# Nanobody mutations at an acyl carrier protein interface

Target, an acyl carrier protein from *Nocardiopsis*: MSATQDLFFDIFSTVAGVPLEELATDATLDSLDVDSLLLIELTVAVQKRTGVVIEETDMVPEATLGEIVALLDKQLQEA

Starting nanobody (the binder): QVQLVESGGGLVQAGGSLRLSCAASGFTISNLAAHWYRQAPGKEREWVAAISGDDDSTHYADSVKGRFTISRDNAKNTVYLQMNSLKPEDTAVYYCNVRDVLGLGTVEKYWGQGTQVTVSS

The predicted pose of the binder on its target:
């Protein structure tokens, strides 16, 4: 599990209340019942904890957790 | 003027330890996300460690987990990287990065000039 994945899964688990062992990289936001309020809470938490701004256009219902981790990883590498 | 200044780098033998400092001036680092990056010659910059801007939780790249510790001293306005059990592969210029949240969707990124760490075998 990459360090970026560990970081995001911690945030997701805390915000969404989903146990870490239930999170998988191929799970979609839709499959985890992420609604628009939870999405806002996730983006706020990511920004506060990491300093990364995730655009709402990247957070579609069919996006997988693995795809979001890759986006976060790209933003961290680009600094 | 906003400034980050890294220090504490140097030459050390494998197995040794160094403590890097990143001193901030012109702004307060408490509650801000802080990161350490490193770049070896001829390689891409690599993320190393983070201390969370929310609760000071810490996160590490797999290559340094268990050996490096990021921390913050708010009274000194400084972020640290304690590096133990150093390996030649850790040789790089180390950069401090602090992210100032100006509002939702708006983050300012500050970088230091870097400090050289050289680990000999």
């Amino acid at each position: 599990m990459s360090a970026t994945q560990d970081l995001f899964f911690d945030i997701f688990s805390t915000v969404a209340g989903v146990p870490l062992e239930e999170l998988a990289t191929d799970a979609t936001l839709d499959s985890l019942d992420v609604d628009s309020l939870l999405l806002i809470e996730l983006t706020v938490a990511v920004q506060k904890r990491t300093g990364v701004v995730i655009e709402e256009t990247d957070m579609v219902p069919e996006a997988t957790l693995g795809e979001i981790v890759a986006l976060l990883d790209k933003q961290l590498q680009e600094a | 003027q906003v400034q980050l200044v890294e220090s504490g780098g140097g030459l050390v033998q494998a197995g040794g330890s160094l403590r890097l400092s990143c001193a901030a001036s012109g702004f307060t680092i408490s509650n801000l996300a802080a990161h350490w990056y490193r770049q070896a010659p001829g390689k891409e910059r690599e993320w190393v460690a983070a201390i969370s801007g929310d609760d000071d939780s810490t996160h590490y790249a797999d290559s340094v987990k268990g050996r490096f510790t990021i921390s913050r001293d708010n009274a000194k306005n400084t972020v640290y990287l304690q590096m133990n059990s150093l390996k030649p592969e850790d040789t790089a210029v180390y950069y401090c990065n602090v992210r100032d949240v100006l509002g939702l969707g708006t983050v300012e990124k500050y970088w230091g000039q870097g400090t050289q760490v050289t680990v000999s075998s």

Residues are numbered sequentially along each chain, without an antibody numbering scheme. All structures and outcomes came from computational prediction, and none was measured in an assay.

The site comprised the target's first helix, the helix end and loop from Gln47 to Val53, and the C-terminus. In the starting model, the binder's CDR1 met target Thr50, CDR2 gathered around target Arg49, and CDR3 ran past target Gln47 and Gly51. The binder's framework reached both ends of the target chain. Each variant was made from, and compared with, the best design so far.

## Ala33→Thr, His59→Ser and Lys109→Tyr

Variant 1 combined Ala33→Thr, His59→Ser and Lys109→Tyr, and the modelled interaction became much weaker. Ala33 (CDR1) had rested on target Thr50 and His59 (CDR2) on target Leu7, while Lys109 (CDR3) had hydrogen-bonded to the backbone of target Ala79. The variant could not be placed reliably, and no single mutation could be blamed.

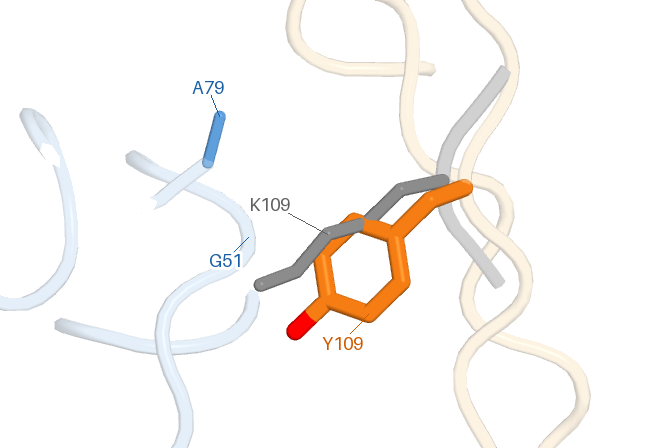
Lys109→Tyr near target Gly51 and Ala79, overlaid on the earlier pose, with the old side chain gray, the new one orange and target residues blue. Here and below, any dashes link polar atoms that lie close in one sampled model; the discussion ignores those that don't recur across predictions.

## Ala33→Arg

Ala33→Arg alone produced a large predicted loss. Alanine's methyl group had fitted against target Thr50. The new pose was uncertain, but a long, cationic side chain may have been hard to accommodate so near target Lys48 and Arg49.

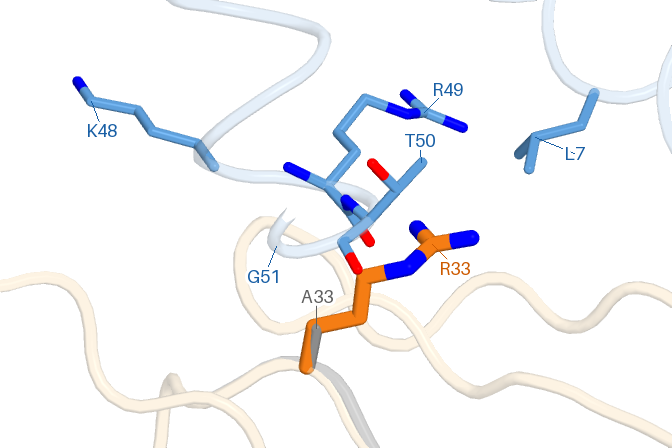
Ala33→Arg near target Lys48, Arg49 and Thr50, overlaid on the earlier pose.

## Arg99→Ser, Leu104→Ser and Thr106→Leu

The CDR3 mutations Arg99→Ser, Leu104→Ser and Thr106→Leu underperformed badly in silico. Arg99 had hydrogen-bonded to the backbone of target Gly51, Leu104 had contacted target Val44, and Thr106 had grazed target Gln47 and Val53. No dependable complex emerged, although two small serines plausibly left less surface to bury.

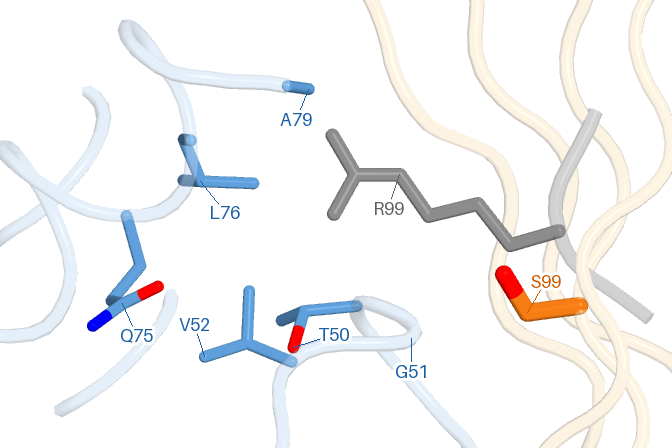
Arg99→Ser near target Thr50, Gly51 and Leu76.

## Arg99→Asp, Leu104→Phe and Gly105→Asp

Together, Arg99→Asp, Leu104→Phe and Gly105→Asp were computed to be strongly unfavorable. They altered the residues contacting target Gly51 and Val44, along with a glycine whose backbone had bonded to target Gln47. The binding mode was unresolved. Two new carboxylates may have suited this uncharged patch poorly.

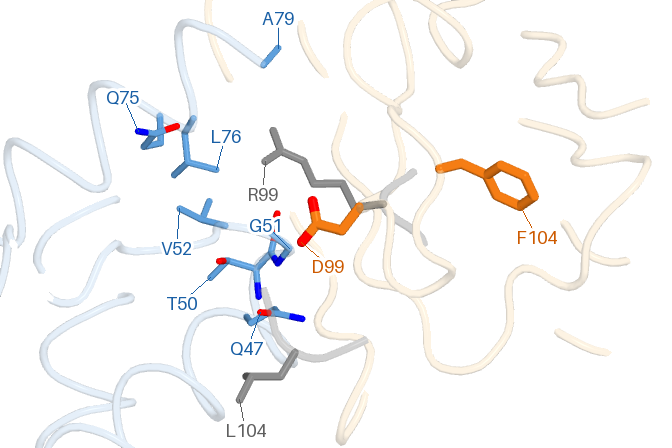
Arg99→Asp and Leu104→Phe near target Gln47, Thr50 and Gly51, overlaid on the earlier pose.

## Gly103→Leu

With Gly103→Leu, the modelled interaction weakened. This CDR3 glycine had bonded to target Gln47 through its backbone. Leucine permits fewer backbone conformations and may have disturbed the loop, but the predicted complex was too uncertain to show this.

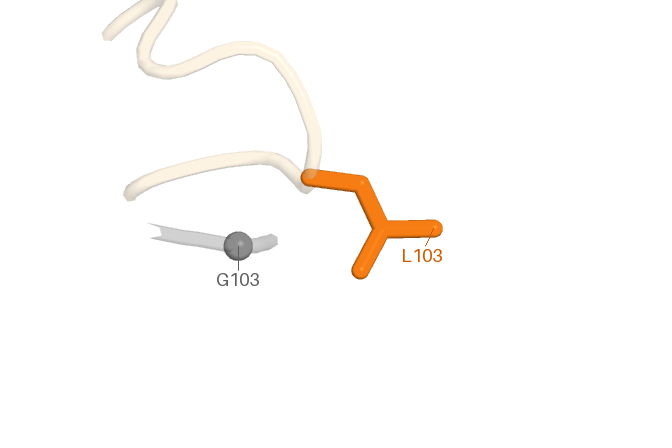
Gly103→Leu, with no target residue close enough to be drawn.

## Ser52→Asp, Arg99→Phe and Val101→Pro

Combining Ser52→Asp, Arg99→Phe and Val101→Pro gave a predicted loss. Ser52 (CDR2) had only brushed target Arg49, Arg99 had bonded to target Gly51, and Val101 had leaned on target Gln47. Phenylalanine could not supply arginine's hydrogen bond, and proline restricts a loop, but without a trustworthy pose the cause remained open.

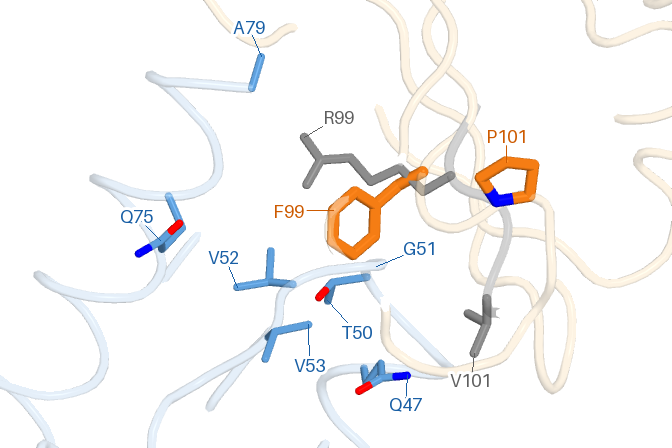
Arg99→Phe and Val101→Pro near target Gln47, Thr50 and Gly51, overlaid on the earlier pose.

## Val101→Tyr

The single mutation Val101→Tyr underperformed in silico, and its placement was unclear. Proline had also accompanied a loss here, so the contact with target Gln47 may have suited a compact side chain that left the backbone free to adjust.

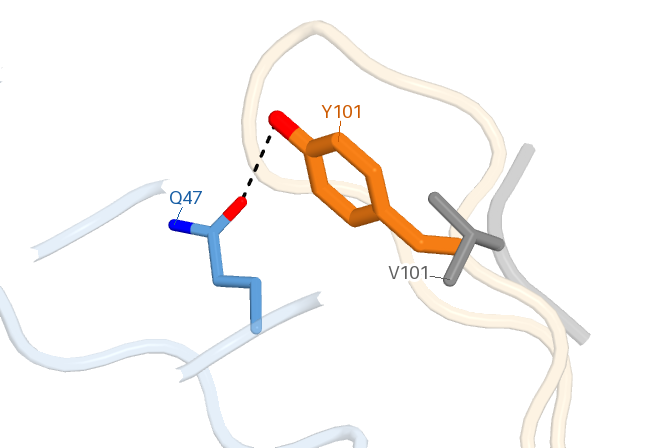
Val101→Tyr beside target Gln47.

## Ser52→Leu, Asp55→Gly and Arg99→Phe

Ser52→Leu, Asp55→Gly and Arg99→Phe made the modelled interaction far weaker. Besides changing a marginal contact at position 52, they removed Asp55's salt bridge to target Arg49 and Arg99's bond to target Gly51. Losing the charge pair was a plausible cause, though no reliable structure supported it. The starting nanobody remained the best design so far.

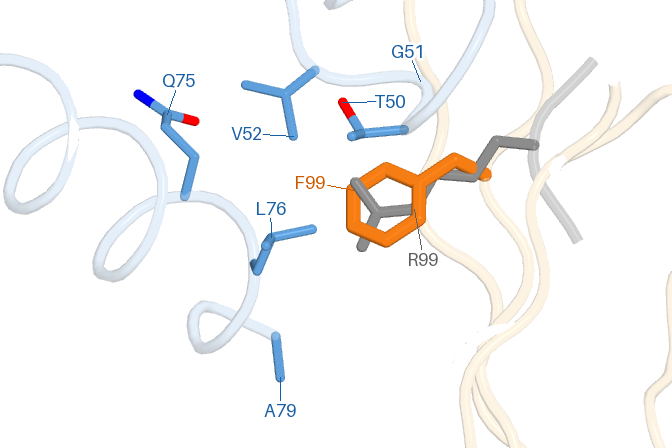
Arg99→Phe near target Thr50, Gly51 and Leu76.

## Ser52→Phe, His59→Ser and Arg99→Val

Variant 9 carried Ser52→Phe, His59→Ser and Arg99→Val, and it outperformed the starting design in silico. Phe52 lay against target Leu7 and Arg49, where serine had made little contact. Position 59 exchanged its contact with target Leu7 for a hydrogen bond to target Asp10. Val99 gave up arginine's hydrogen bond and settled against target Thr50 and Gly51.

The pose also shifted. Binder Ala33 and His35 moved from target Thr50 to Arg49, binder Tyr37 lost its bond to target Leu76, and binder Glu44 approached the like-charged target Asp73. Better nonpolar packing may have outweighed these costs, but the mutations could not be credited separately. All three were carried forward.

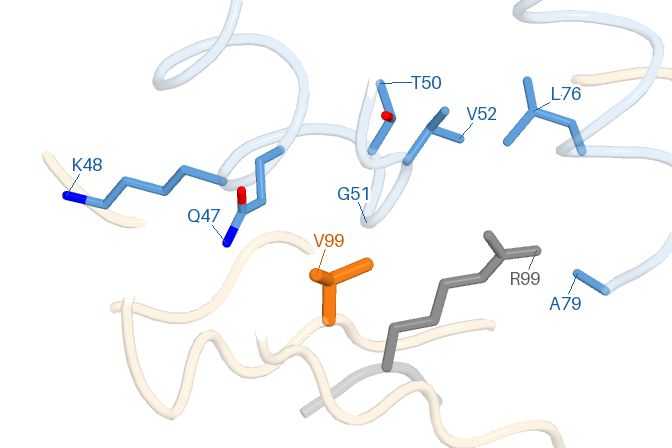
Arg99→Val near target Thr50, Gly51 and Val52.

## His35→Tyr

His35→Tyr, in CDR1, was computed to be unfavorable. Histidine had hydrogen-bonded to the backbone of target Arg49, whereas tyrosine bonded to that of target Thr50 and touched target Leu76. Binder Tyr37 regained its bond, and the Glu44 charge conflict disappeared. However, binder Arg45 lost its hydrogen bonds to target Leu76 and Gln77, suggesting that the larger ring displaced useful framework contacts. His35 was retained.

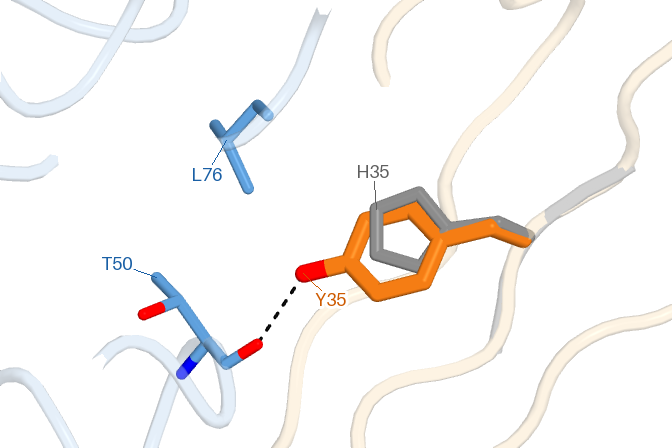
His35→Tyr near target Thr50 and Leu76, with the old binder overlaid on the new pose.

## Lys109→Thr

Lys109→Thr yielded a predicted gain and was kept. In the shifted pose, lysine had rested on target Gly51, and threonine only skimmed target Thr50 and Gly51. These contacts did not explain the gain. The shorter residue may have helped indirectly, since binder Arg45 acquired a hydrogen bond to the backbone of target Ala79.

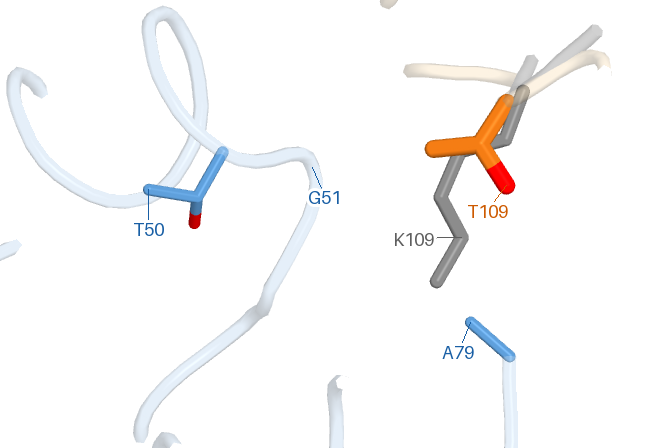
Lys109→Thr near target Thr50, Gly51 and Ala79.

## Ala33→Thr and Thr109→Tyr

With Ala33→Thr and Thr109→Tyr, the modelled interaction grew stronger, and this variant became the best design so far. Thr33 preserved the contact with target Arg49 and added a hydrogen bond to the backbone of target Lys48. Tyr109 covered target Thr50, Gly51 and Ala79 and bonded to the backbone of the first two. These additions apparently outweighed the lost contacts of binder His35 with target Leu7, Arg45 with target Ala79, and Val99 with target Gly51.

Thr33, Ser59 and Tyr109 had all been present in variant 1. This design differed from it only by Phe52 and Val99, so the same residues fared very differently once that pair was in place.

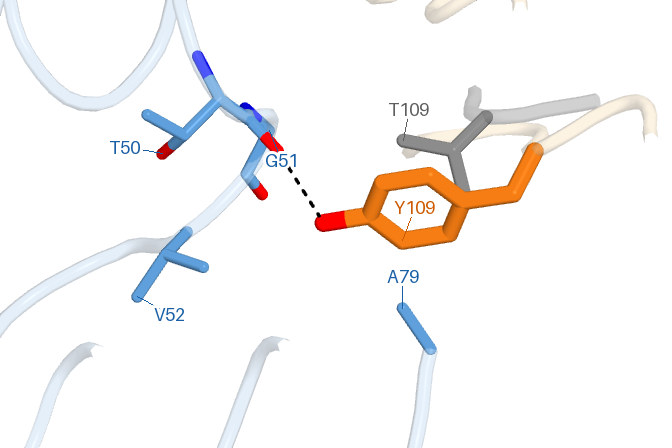
Thr109→Tyr near target Thr50, Gly51 and Ala79.

## Phe52→Glu

A large predicted loss followed Phe52→Glu, and the complex was no longer well defined. The ring had contacted both target Leu7 and Arg49. Glutamate could in principle pair with the arginine, but binder Asp54 and Asp55 already did so, and a carboxylate was probably a poor neighbor for the leucine.

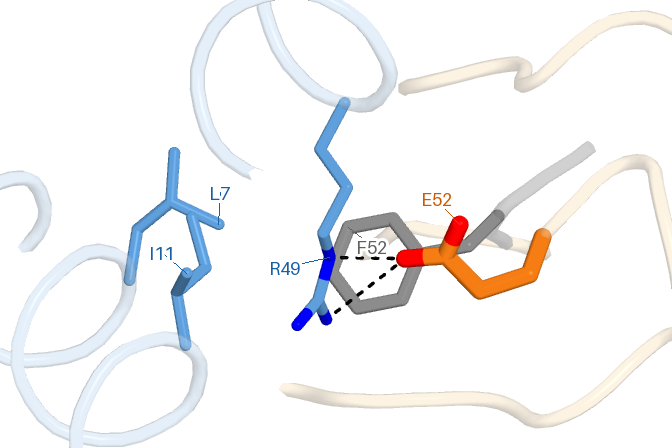
Phe52→Glu near target Leu7, Ile11 and Arg49.

## Tyr109→Glu

Tyr109→Glu was computed to be highly unfavorable. Glutamate made only glancing contact with target Thr50, Gly51 and Ala79, and both hydrogen bonds were lost. Its carboxylate cannot donate to backbone carbonyls and may have been repelled by them. Binder Val99 slipped from target Thr50 to Gly51, and added contacts from binder Arg45 and Val101 did not compensate.

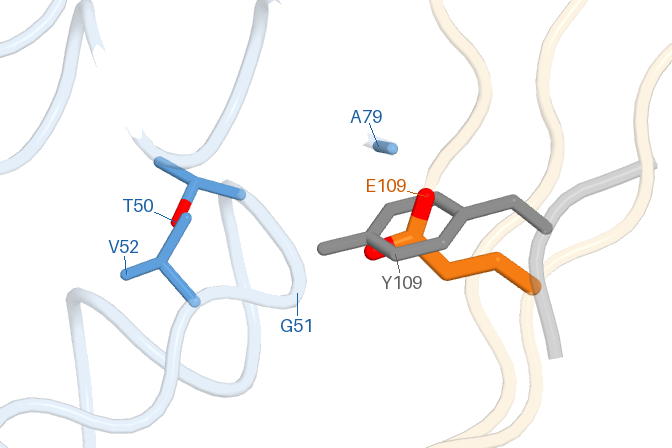
Tyr109→Glu near target Thr50, Gly51 and Ala79.

## Asp54→Tyr, Ser57→Trp and Tyr109→Trp

The variant bearing Asp54→Tyr, Ser57→Trp and Tyr109→Trp underperformed by a wide margin in silico. Asp54 had formed a salt bridge with target Arg49, which Ser57 had lightly touched, and Tyr109 had bonded to the target's loop. Lost polar contacts or crowding by three bulky rings could have been responsible, but no credible pose distinguished them.

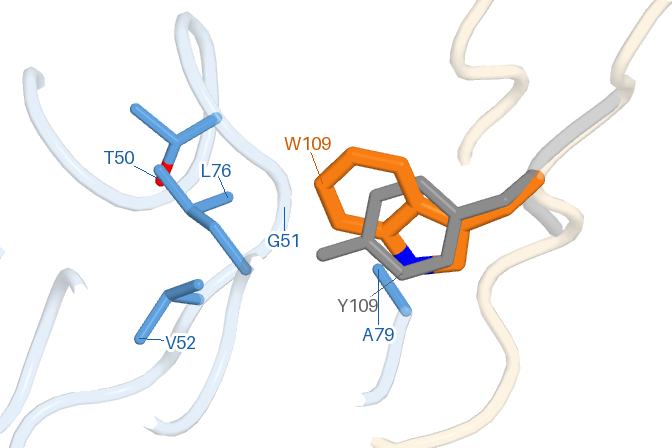
Tyr109→Trp near target Thr50, Gly51 and Ala79, overlaid on the earlier pose.

## Phe52→Leu, Ser59→His and Tyr109→Lys

Under Phe52→Leu, Ser59→His and Tyr109→Lys, the modelled interaction weakened sharply. The mutations removed the ring against target Leu7 and Arg49, the hydroxyl bonded to target Asp10, and the tyrosine over target Thr50 and Gly51. The new contacts could not be determined, nor the loss apportioned.

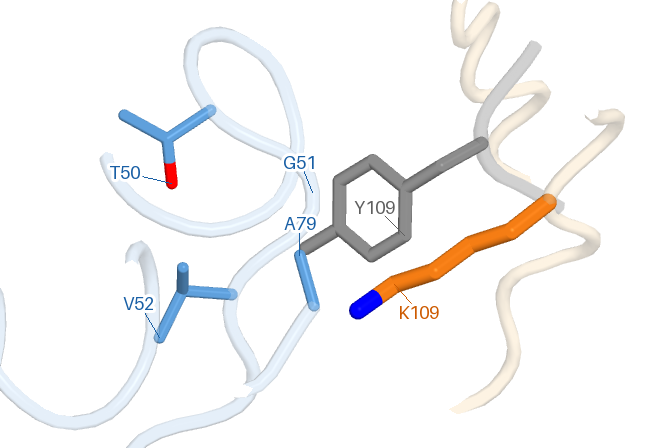
Tyr109→Lys near target Thr50, Gly51 and Ala79.

## Tyr109→Val

Tyr109→Val resulted in a predicted loss, though a smaller one than with glutamate. Valine scarcely reached target Gly51 and made neither hydrogen bond. Neighboring binder residues rearranged as they had with glutamate. The comparison suggested that tyrosine's reach and hydroxyl were valuable, and that negative charge carried an extra cost.

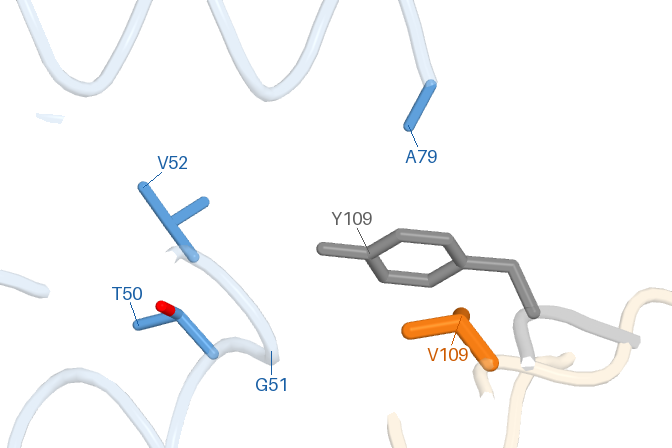
Tyr109→Val near target Thr50, Gly51 and Ala79.

## Overall result and design guidance

The best design overall was variant 12, carrying Ala33→Thr, Ser52→Phe, His59→Ser, Arg99→Val and Lys109→Tyr. It far outperformed the starting nanobody in silico, and its interface was predicted with confidence.

Final sequence: QVQLVESGGGLVQAGGSLRLSCAASGFTISNLTAHWYRQAPGKEREWVAAIFGDDDSTSYADSVKGRFTISRDNAKNTVYLQMNSLKPEDTAVYYCNVVDVLGLGTVEYYWGQGTQVTVSS

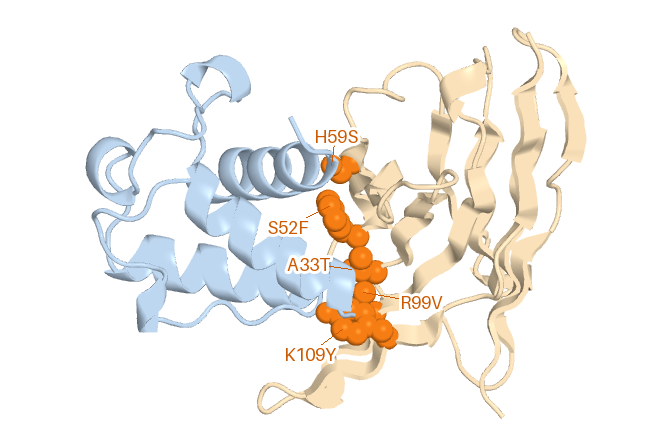
The final complex, with the target pale blue, the binder pale orange and side chains that differ from the start shown as orange spheres.

The predictions favored a binder that surrounded target Arg49 and hydrogen-bonded to the exposed backbone from target Lys48 to Gly51. The clearest preferences, supported by single mutations, were for Phe52 against target Leu7 and Arg49, Tyr109 across target Thr50 and Gly51, and His35 at the backbone of target Arg49.

Support was less direct for a small hydroxyl residue at binder positions 33 and 59, compact nonpolar residues at 99 and 101, and acidic residues at 54 and 55 to pair with target Arg49. The binder's framework completed the interface, with Trp47 on the target's first helix and Arg45 and Trp111 at its C-terminus.

The predictions disfavored glutamate at 52 or 109, valine in place of Tyr109, and tyrosine at 35. In the starting design, they also disfavored arginine at 33, tyrosine at 101 and leucine at 103. These preferences could depend on context, since Thr33, Ser59 and Tyr109 formed a favorable set only once Phe52 and Val99 were present.